Q: What surface of the transcriptional regulator MraZ does this nanobody cover? Here are the sequences.

Target: MSFTGEFRHSIDAKGRLIVPSRLRDELEDDRIVLAMWPDGCVAMWSGAGWRDLEQRLLQQGRSDRPSRQVVRAIAASAHQDQVDRQGRINVPQGLRDHAGIGREVVVVGALDHGEIWSPEKWEQEQSAVSEGRLDELVQGLDF

Starting binder: QVQLVESGGGLVQPGRSLRLSCAASGYTGGILYMAWYRQAPGKQRELVASINFFGITNYADSVKGRFTISRDNGKNTVYLQMNSLKPEDTAVYYCNVGSGKYWGQGTQVTVSS

Modelled complex:
Amino acid sequence: MSFTGEFRHSIDAKGRLIVPSRLRDELEDDRIVLAMWPDGCVAMWSGAGWRDLEQRLLQQGRSDRPSRQVVRAIAASAHQDQVDRQGRINVPQGLRDHAGIGREVVVVGALDHGEIWSPEKWEQEQSAVSEGRLDELVQGLDF
Amino acid sequence: QVQLVESGGGLVQPGRSLRLSCAASGYTGGILYMAWYRQAPGKQRELVASINFFGITNYADSVKGRFTISRDNGKNTVYLQMNSLKPEDTAVYYCNVGSGKYWGQGTQVTVSS
Repeated sequence: MSFTGEFRHSIDAKGRLIVPSRLRDELEDDRIVLAMWPDGCVAMWSGAGWRDLEQRLLQQGRSDRPSRQVVRAIAASAHQDQVDRQGRINVPQGLRDHAGIGREVVVVGALDHGEIWSPEKWEQEQSAVSEGRLDELVQGLDF
Repeated sequence: QVQLVESGGGLVQPGRSLRLSCAASGYTGGILYMAWYRQAPGKQRELVASINFFGITNYADSVKGRFTISRDNGKNTVYLQMNSLKPEDTAVYYCNVGSGKYWGQGTQVTVSS
């Protein structure tokens, strides 16, 4: 089960977004959980991926206030939905506000989950790699 | 098992800069809280800076304005940019995950003329 690829889509007037078919094929019974994610995007989880994330959050998440703040942000923002017959999910306004999403979005795979970005924020994220700063980003990696 | 490896320490003159990094391996998923501590000889280990999964930071008063903690969004790696170093910053710097649960071996920072 792996989320890969980059897809450009639009959110409709009712707040719904087409789930790219490649990503939909990775879903269990068409179930999706959306939640706030770092860097100002929305994470998109399969049902199985969300259950795994929950276990990891419980393992780490309650020993100190900064960790509890993270668990609260993710869990309270979580929106469970099922892909409809037309291949769409609802993206709640609170999550769209978090990500700065208007009409246009970029949906990307991040292996164990997908991510929904505004095009502007996604371009900024890509600029660090395309500007040749990759050496700085990988500095300190163990090879 | 979880391993933390610090790097970037060294001997530098006062006023210079160093950048520390800490890579966590063996950890499944995102790490909710990462921190840098330091320990000078004969003193207790003290928090220098911390950062959580959403990028919320905290700093010791003695380093505010000079040190910047950051983390890589796609990796379990935390960085400490140390500017305007002073002799009193001399210590072994430790990476910490899980509020004291996992510690690195430490990297020496020495600031002397």

A: It covers a mostly helical patch, including target Leu57, Gln60, Pro66, Val70 and Ile74, along with a strand carrying Met36, Trp37 and Pro38. Numbering runs sequentially along each chain and follows no antibody scheme. All structures and outcomes here are computed, not measured.

Q: The first step is G29Y, in CDR1, where binder Gly29 only grazes target Arg56. What happens?

A: The swap is predicted to be very harmful. The variant has no reliable placement on the target, so its contacts are unknown. The loop may need glycine's flexibility or small size.

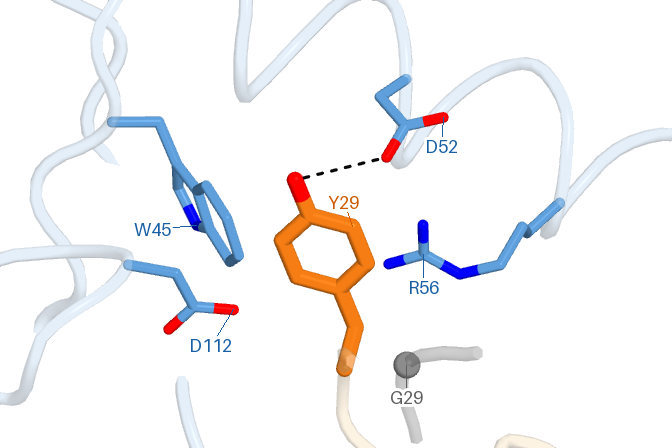
G29Y near target Trp45, Asp52, Arg56 and Asp112, with the old residue gray, the new one orange and target residues blue. Throughout, dashed lines are the polar contacts of just the one model drawn; the discussion ignores those that don't recur across predictions.

Q: In CDR2, binder Phe54 lies against target Met36, Trp37, Pro38, Val70, Ala73 and Ile74. How does F54L fare?

A: It ranks lower than the start, and its binding position is uncertain. Leucine is still hydrophobic, but probably fills the space between strand and helix less well than a broad ring.

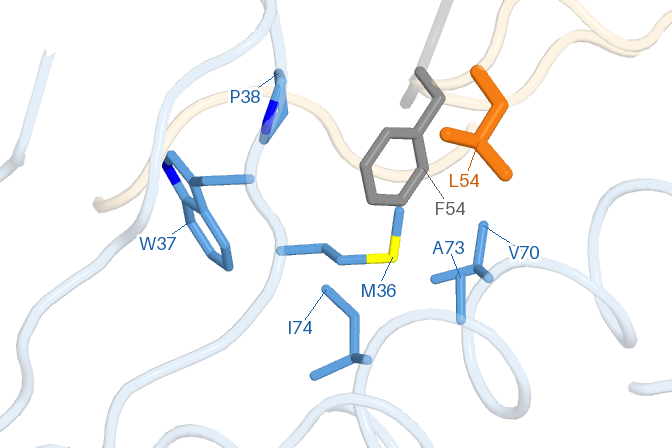
F54L among target Met36, Trp37, Pro38, Val70, Ala73 and Ile74.

Q: Binder Leu32, in CDR1, touches target Leu57, Gln60, Ser67 and Val70, and its backbone hydrogen-bonds to Gln60. What about L32W?

A: This is expected to be a much weaker binder. No dependable complex emerges, but tryptophan plausibly has the wrong shape for the space leucine occupies.

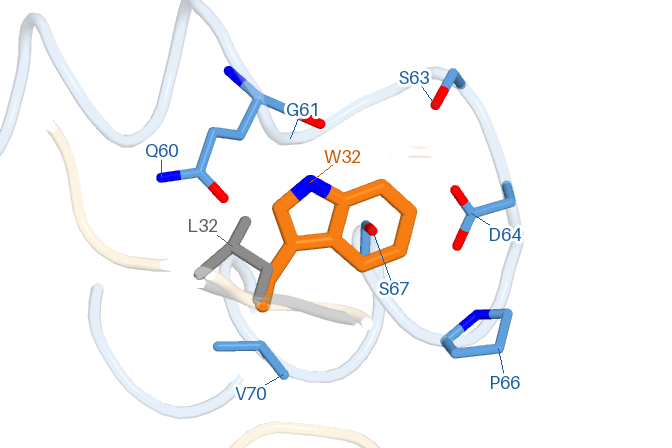
L32W laid onto the earlier pose, near target Gln60, Ser67 and Val70.

Q: Binder Ser99, in CDR3, rests against target Asp64 and hydrogen-bonds to it. What does S99T do?

A: It is predicted to be harmful, and the new contacts cannot be assigned. Threonine keeps the hydroxyl, but its extra methyl group might turn that group away from the aspartate.

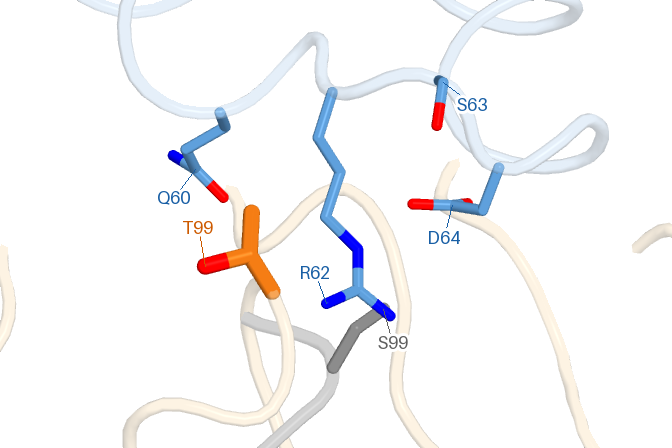
S99T beside target Gln60, Arg62, Ser63 and Asp64.

Q: And Y27H? Binder Tyr27, in CDR1, leans on target Gln60 and forms a hydrogen bond with it.

A: The design ranks lower, with no trustworthy arrangement to inspect. Histidine can form hydrogen bonds too, but it is shorter and may not reach the glutamine as well.

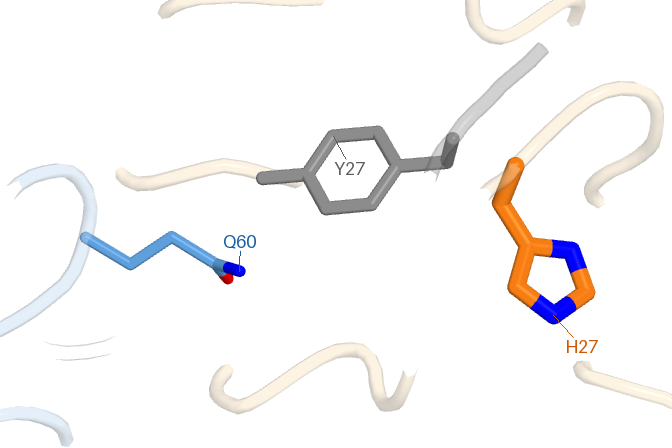
Y27H next to target Gln60.

Q: L32F replaces the binder leucine that meets target Leu57, Gln60, Ser67 and Val70. How does it compare?

A: It is expected to be a weaker binder than the start. Its placement is unclear, though the result suggests that hydrophobic character alone is insufficient here.

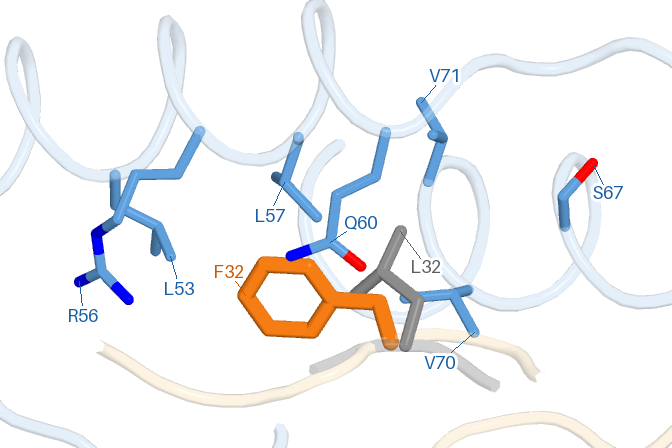
L32F with target residues including Leu57, Gln60, Ser67 and Val70.

Q: What does G29T do at the binder glycine that brushes target Arg56?

A: It ranks far lower, so the start remains the best design so far. The complex is unresolved, but threonine is much smaller than tyrosine, so even a modest side chain may disturb this loop.

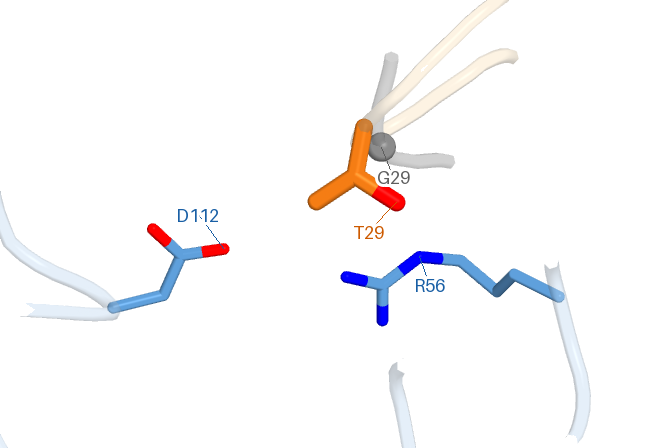
G29T laid onto the earlier pose, near target Arg56 and Asp112.

Q: Next door, binder Gly30 hydrogen-bonds through its backbone to target Gln60. What comes of G30P?

A: The swap is predicted to be helpful and is carried forward. Pro30 keeps that hydrogen bond and adds contact with target Leu53. Its ring probably covers some hydrophobic surface, and may also steady the loop by restricting the backbone.

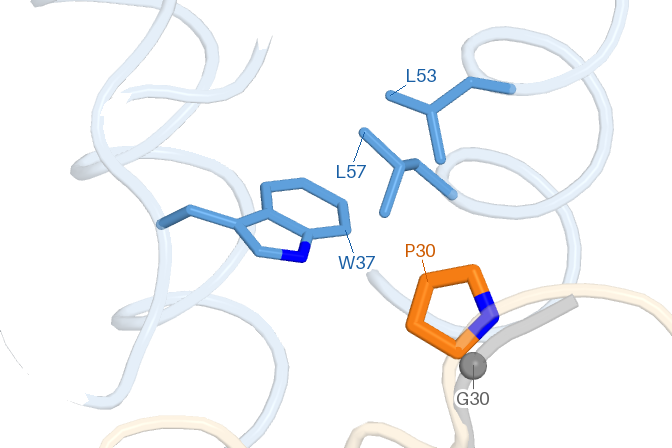
G30P near target Trp37, Leu53 and Leu57.

Q: With Pro30 in place, binder Gly29 still just skims target Arg56. How does G29Y do now?

A: It ranks far below the best design so far, without a credible bound position. The apparent need for glycine persists beside the proline.

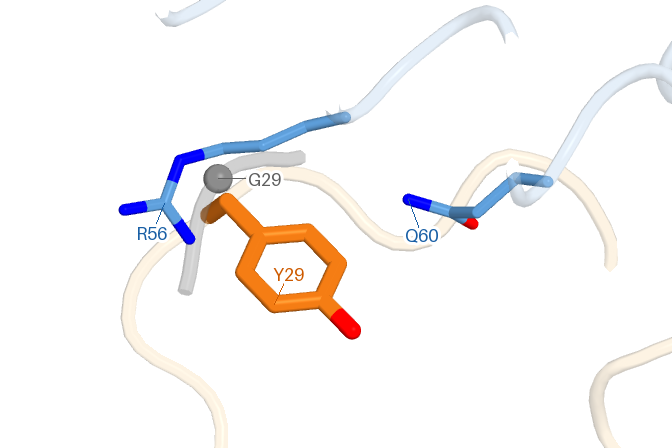
G29Y beside target Arg56 and Gln60.

Q: What about L32Y, at the binder leucine nestled against target Leu57, Gln60, Ser67 and Val70?

A: A much weaker binder is expected. Its contacts are uncertain, but tyrosine brings a flat ring and a polar hydroxyl to a spot that seems shaped for leucine.

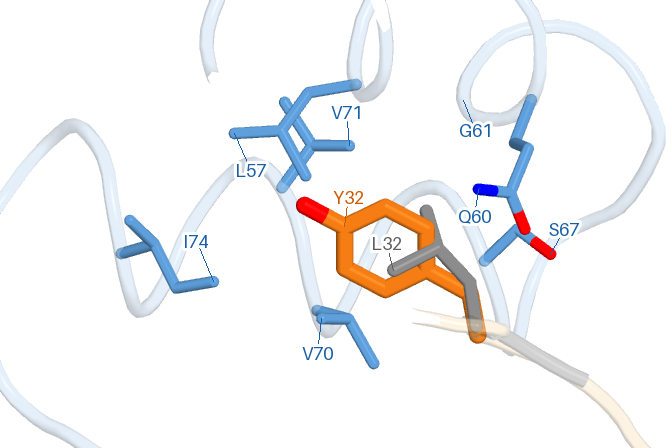
L32Y laid onto the earlier pose, near target Leu57, Gln60, Ser67 and Val70.

Q: Binder Asn52, in CDR2, touches target Pro66 and Val70 and hydrogen-bonds to the Pro66 backbone. What follows from N52S?

A: This step is predicted to be very harmful and leaves the binding geometry in doubt. Serine is shorter, so it may miss the backbone carbonyl that asparagine's amide reaches.

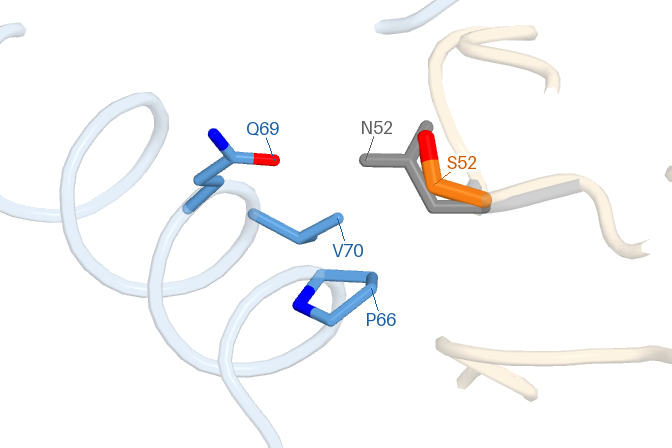
N52S laid onto the earlier pose, beside target Pro66, Gln69 and Val70.

Q: Binder Asn58, also in CDR2, has no consistent contact with the target. What does N58D do?

A: The design ranks higher, and Asp58 is kept alongside Pro30. The aspartate makes no lasting target contact either, so contacts do not explain the gain. An indirect effect of the negative charge is possible.

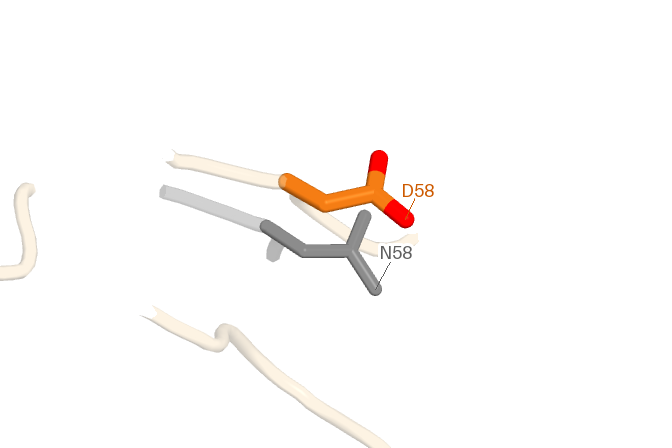
N58D, with no target residue close enough to be drawn.

Q: Binder Leu32 now touches target Val71 as well as its earlier partners. How does L32F fare in this setting?

A: It ranks far lower than the best design so far. There is no reliable complex, but again a rigid ring seems a poor substitute for leucine's branched tip.

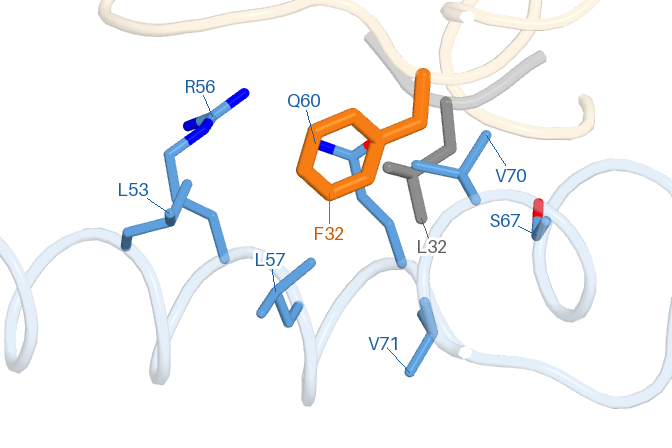
L32F with target residues including Leu57, Gln60, Val70 and Val71.

Q: And L32M, replacing the same binder leucine amid target Leu57, Gln60, Ser67, Val70 and Val71?

A: That is expected to be a much weaker binder, with its placement unsettled. Methionine is hydrophobic and similar in volume, but unbranched and more flexible, which suggests that shape matters beyond size.

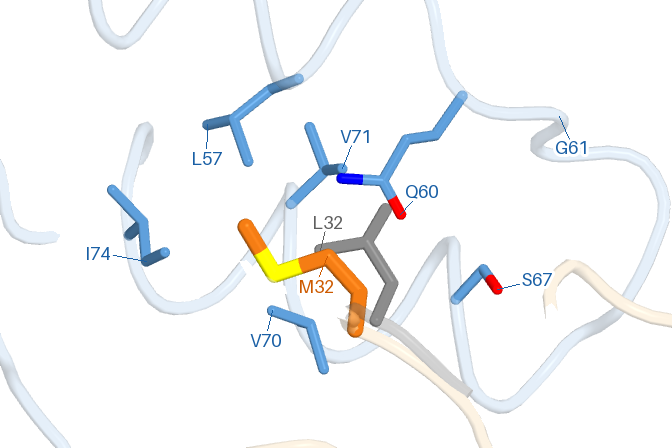
L32M laid onto the earlier pose, near target Leu57, Gln60, Val70 and Val71.

Q: L32R puts arginine where the binder leucine meets those same target residues. What is the result?

A: The swap is predicted to be very harmful, so leucine stays. No clear binding mode appears, but a long, charged side chain would probably be costly to bury beside the target's leucine and valines.

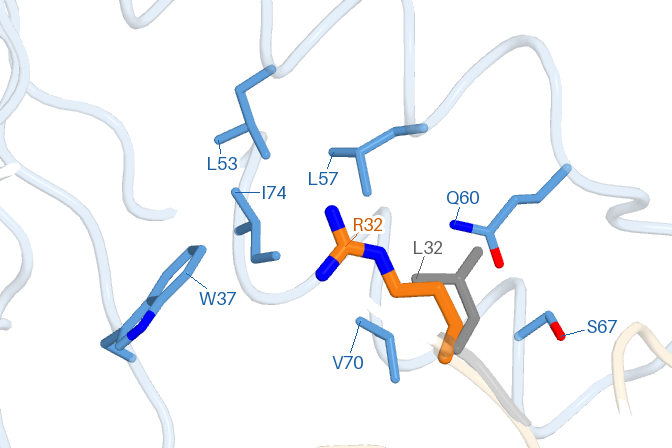
L32R laid onto the earlier pose, near target Trp37, Leu57, Gln60 and Val70.

Q: Binder Tyr33, in CDR1, currently sits against target Asp64 and Pro66. What happens with Y33V?

A: It ranks higher and is retained. Val33 keeps the contact with target Pro66 and trades Asp64 for Ser67, while binder Ser99 loses a hydrogen bond to target Ser67. The compact valine may fit this end of the helix well enough to outweigh that loss.

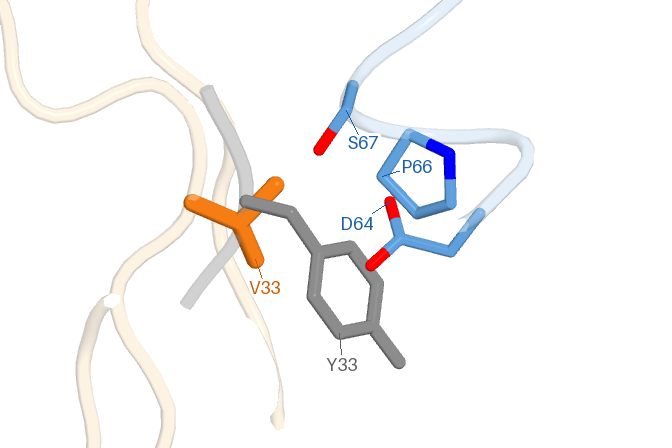
Y33V beside target Asp64, Pro66 and Ser67.

Q: Which design is best overall?

A: The one combining G30P, N58D and Y33V. It is expected to be a much stronger binder than the start, and its interface is predicted with confidence.

Final binder: QVQLVESGGGLVQPGRSLRLSCAASGYTGPILVMAWYRQAPGKQRELVASINFFGITDYADSVKGRFTISRDNGKNTVYLQMNSLKPEDTAVYYCNVGSGKYWGQGTQVTVSS

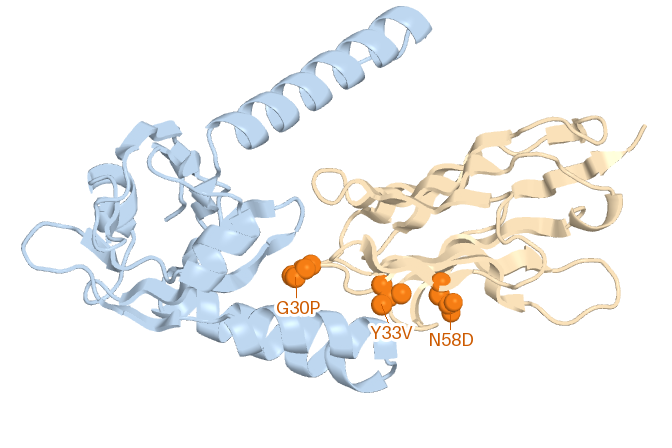
The final complex, with the target pale blue, the binder pale orange and the side chains from G30P, N58D and Y33V as orange spheres.

Q: What does this target want from a binder?

A: The predictions favor aromatic cover for its hydrophobic patch. Binder Phe53 and Phe54 both meet target Trp37, Pro38, Val70 and Ile74, though only position 54 is probed by a swap. Against the helices, they favor compact nonpolar side chains: binder Pro30 on target Leu53, Val33 on target Pro66 and Ser67, and especially Leu32 between target Leu57 and Val70.

Polar groups surround this core. Binder Tyr27 and the backbones of Pro30 and Leu32 hydrogen-bond to target Gln60. Binder Asn52 bonds to target Gln69 and the Pro66 backbone, and binder Ser99 to target Ser63 and Asp64. Binder Asp58 is favored for reasons the contacts leave open.

On the binder, the predictions argue against adding a side chain at Gly29, shortening Tyr27, Asn52 or Phe54, or branching Ser99. They also consistently prefer Leu32 to an aromatic residue, methionine or arginine.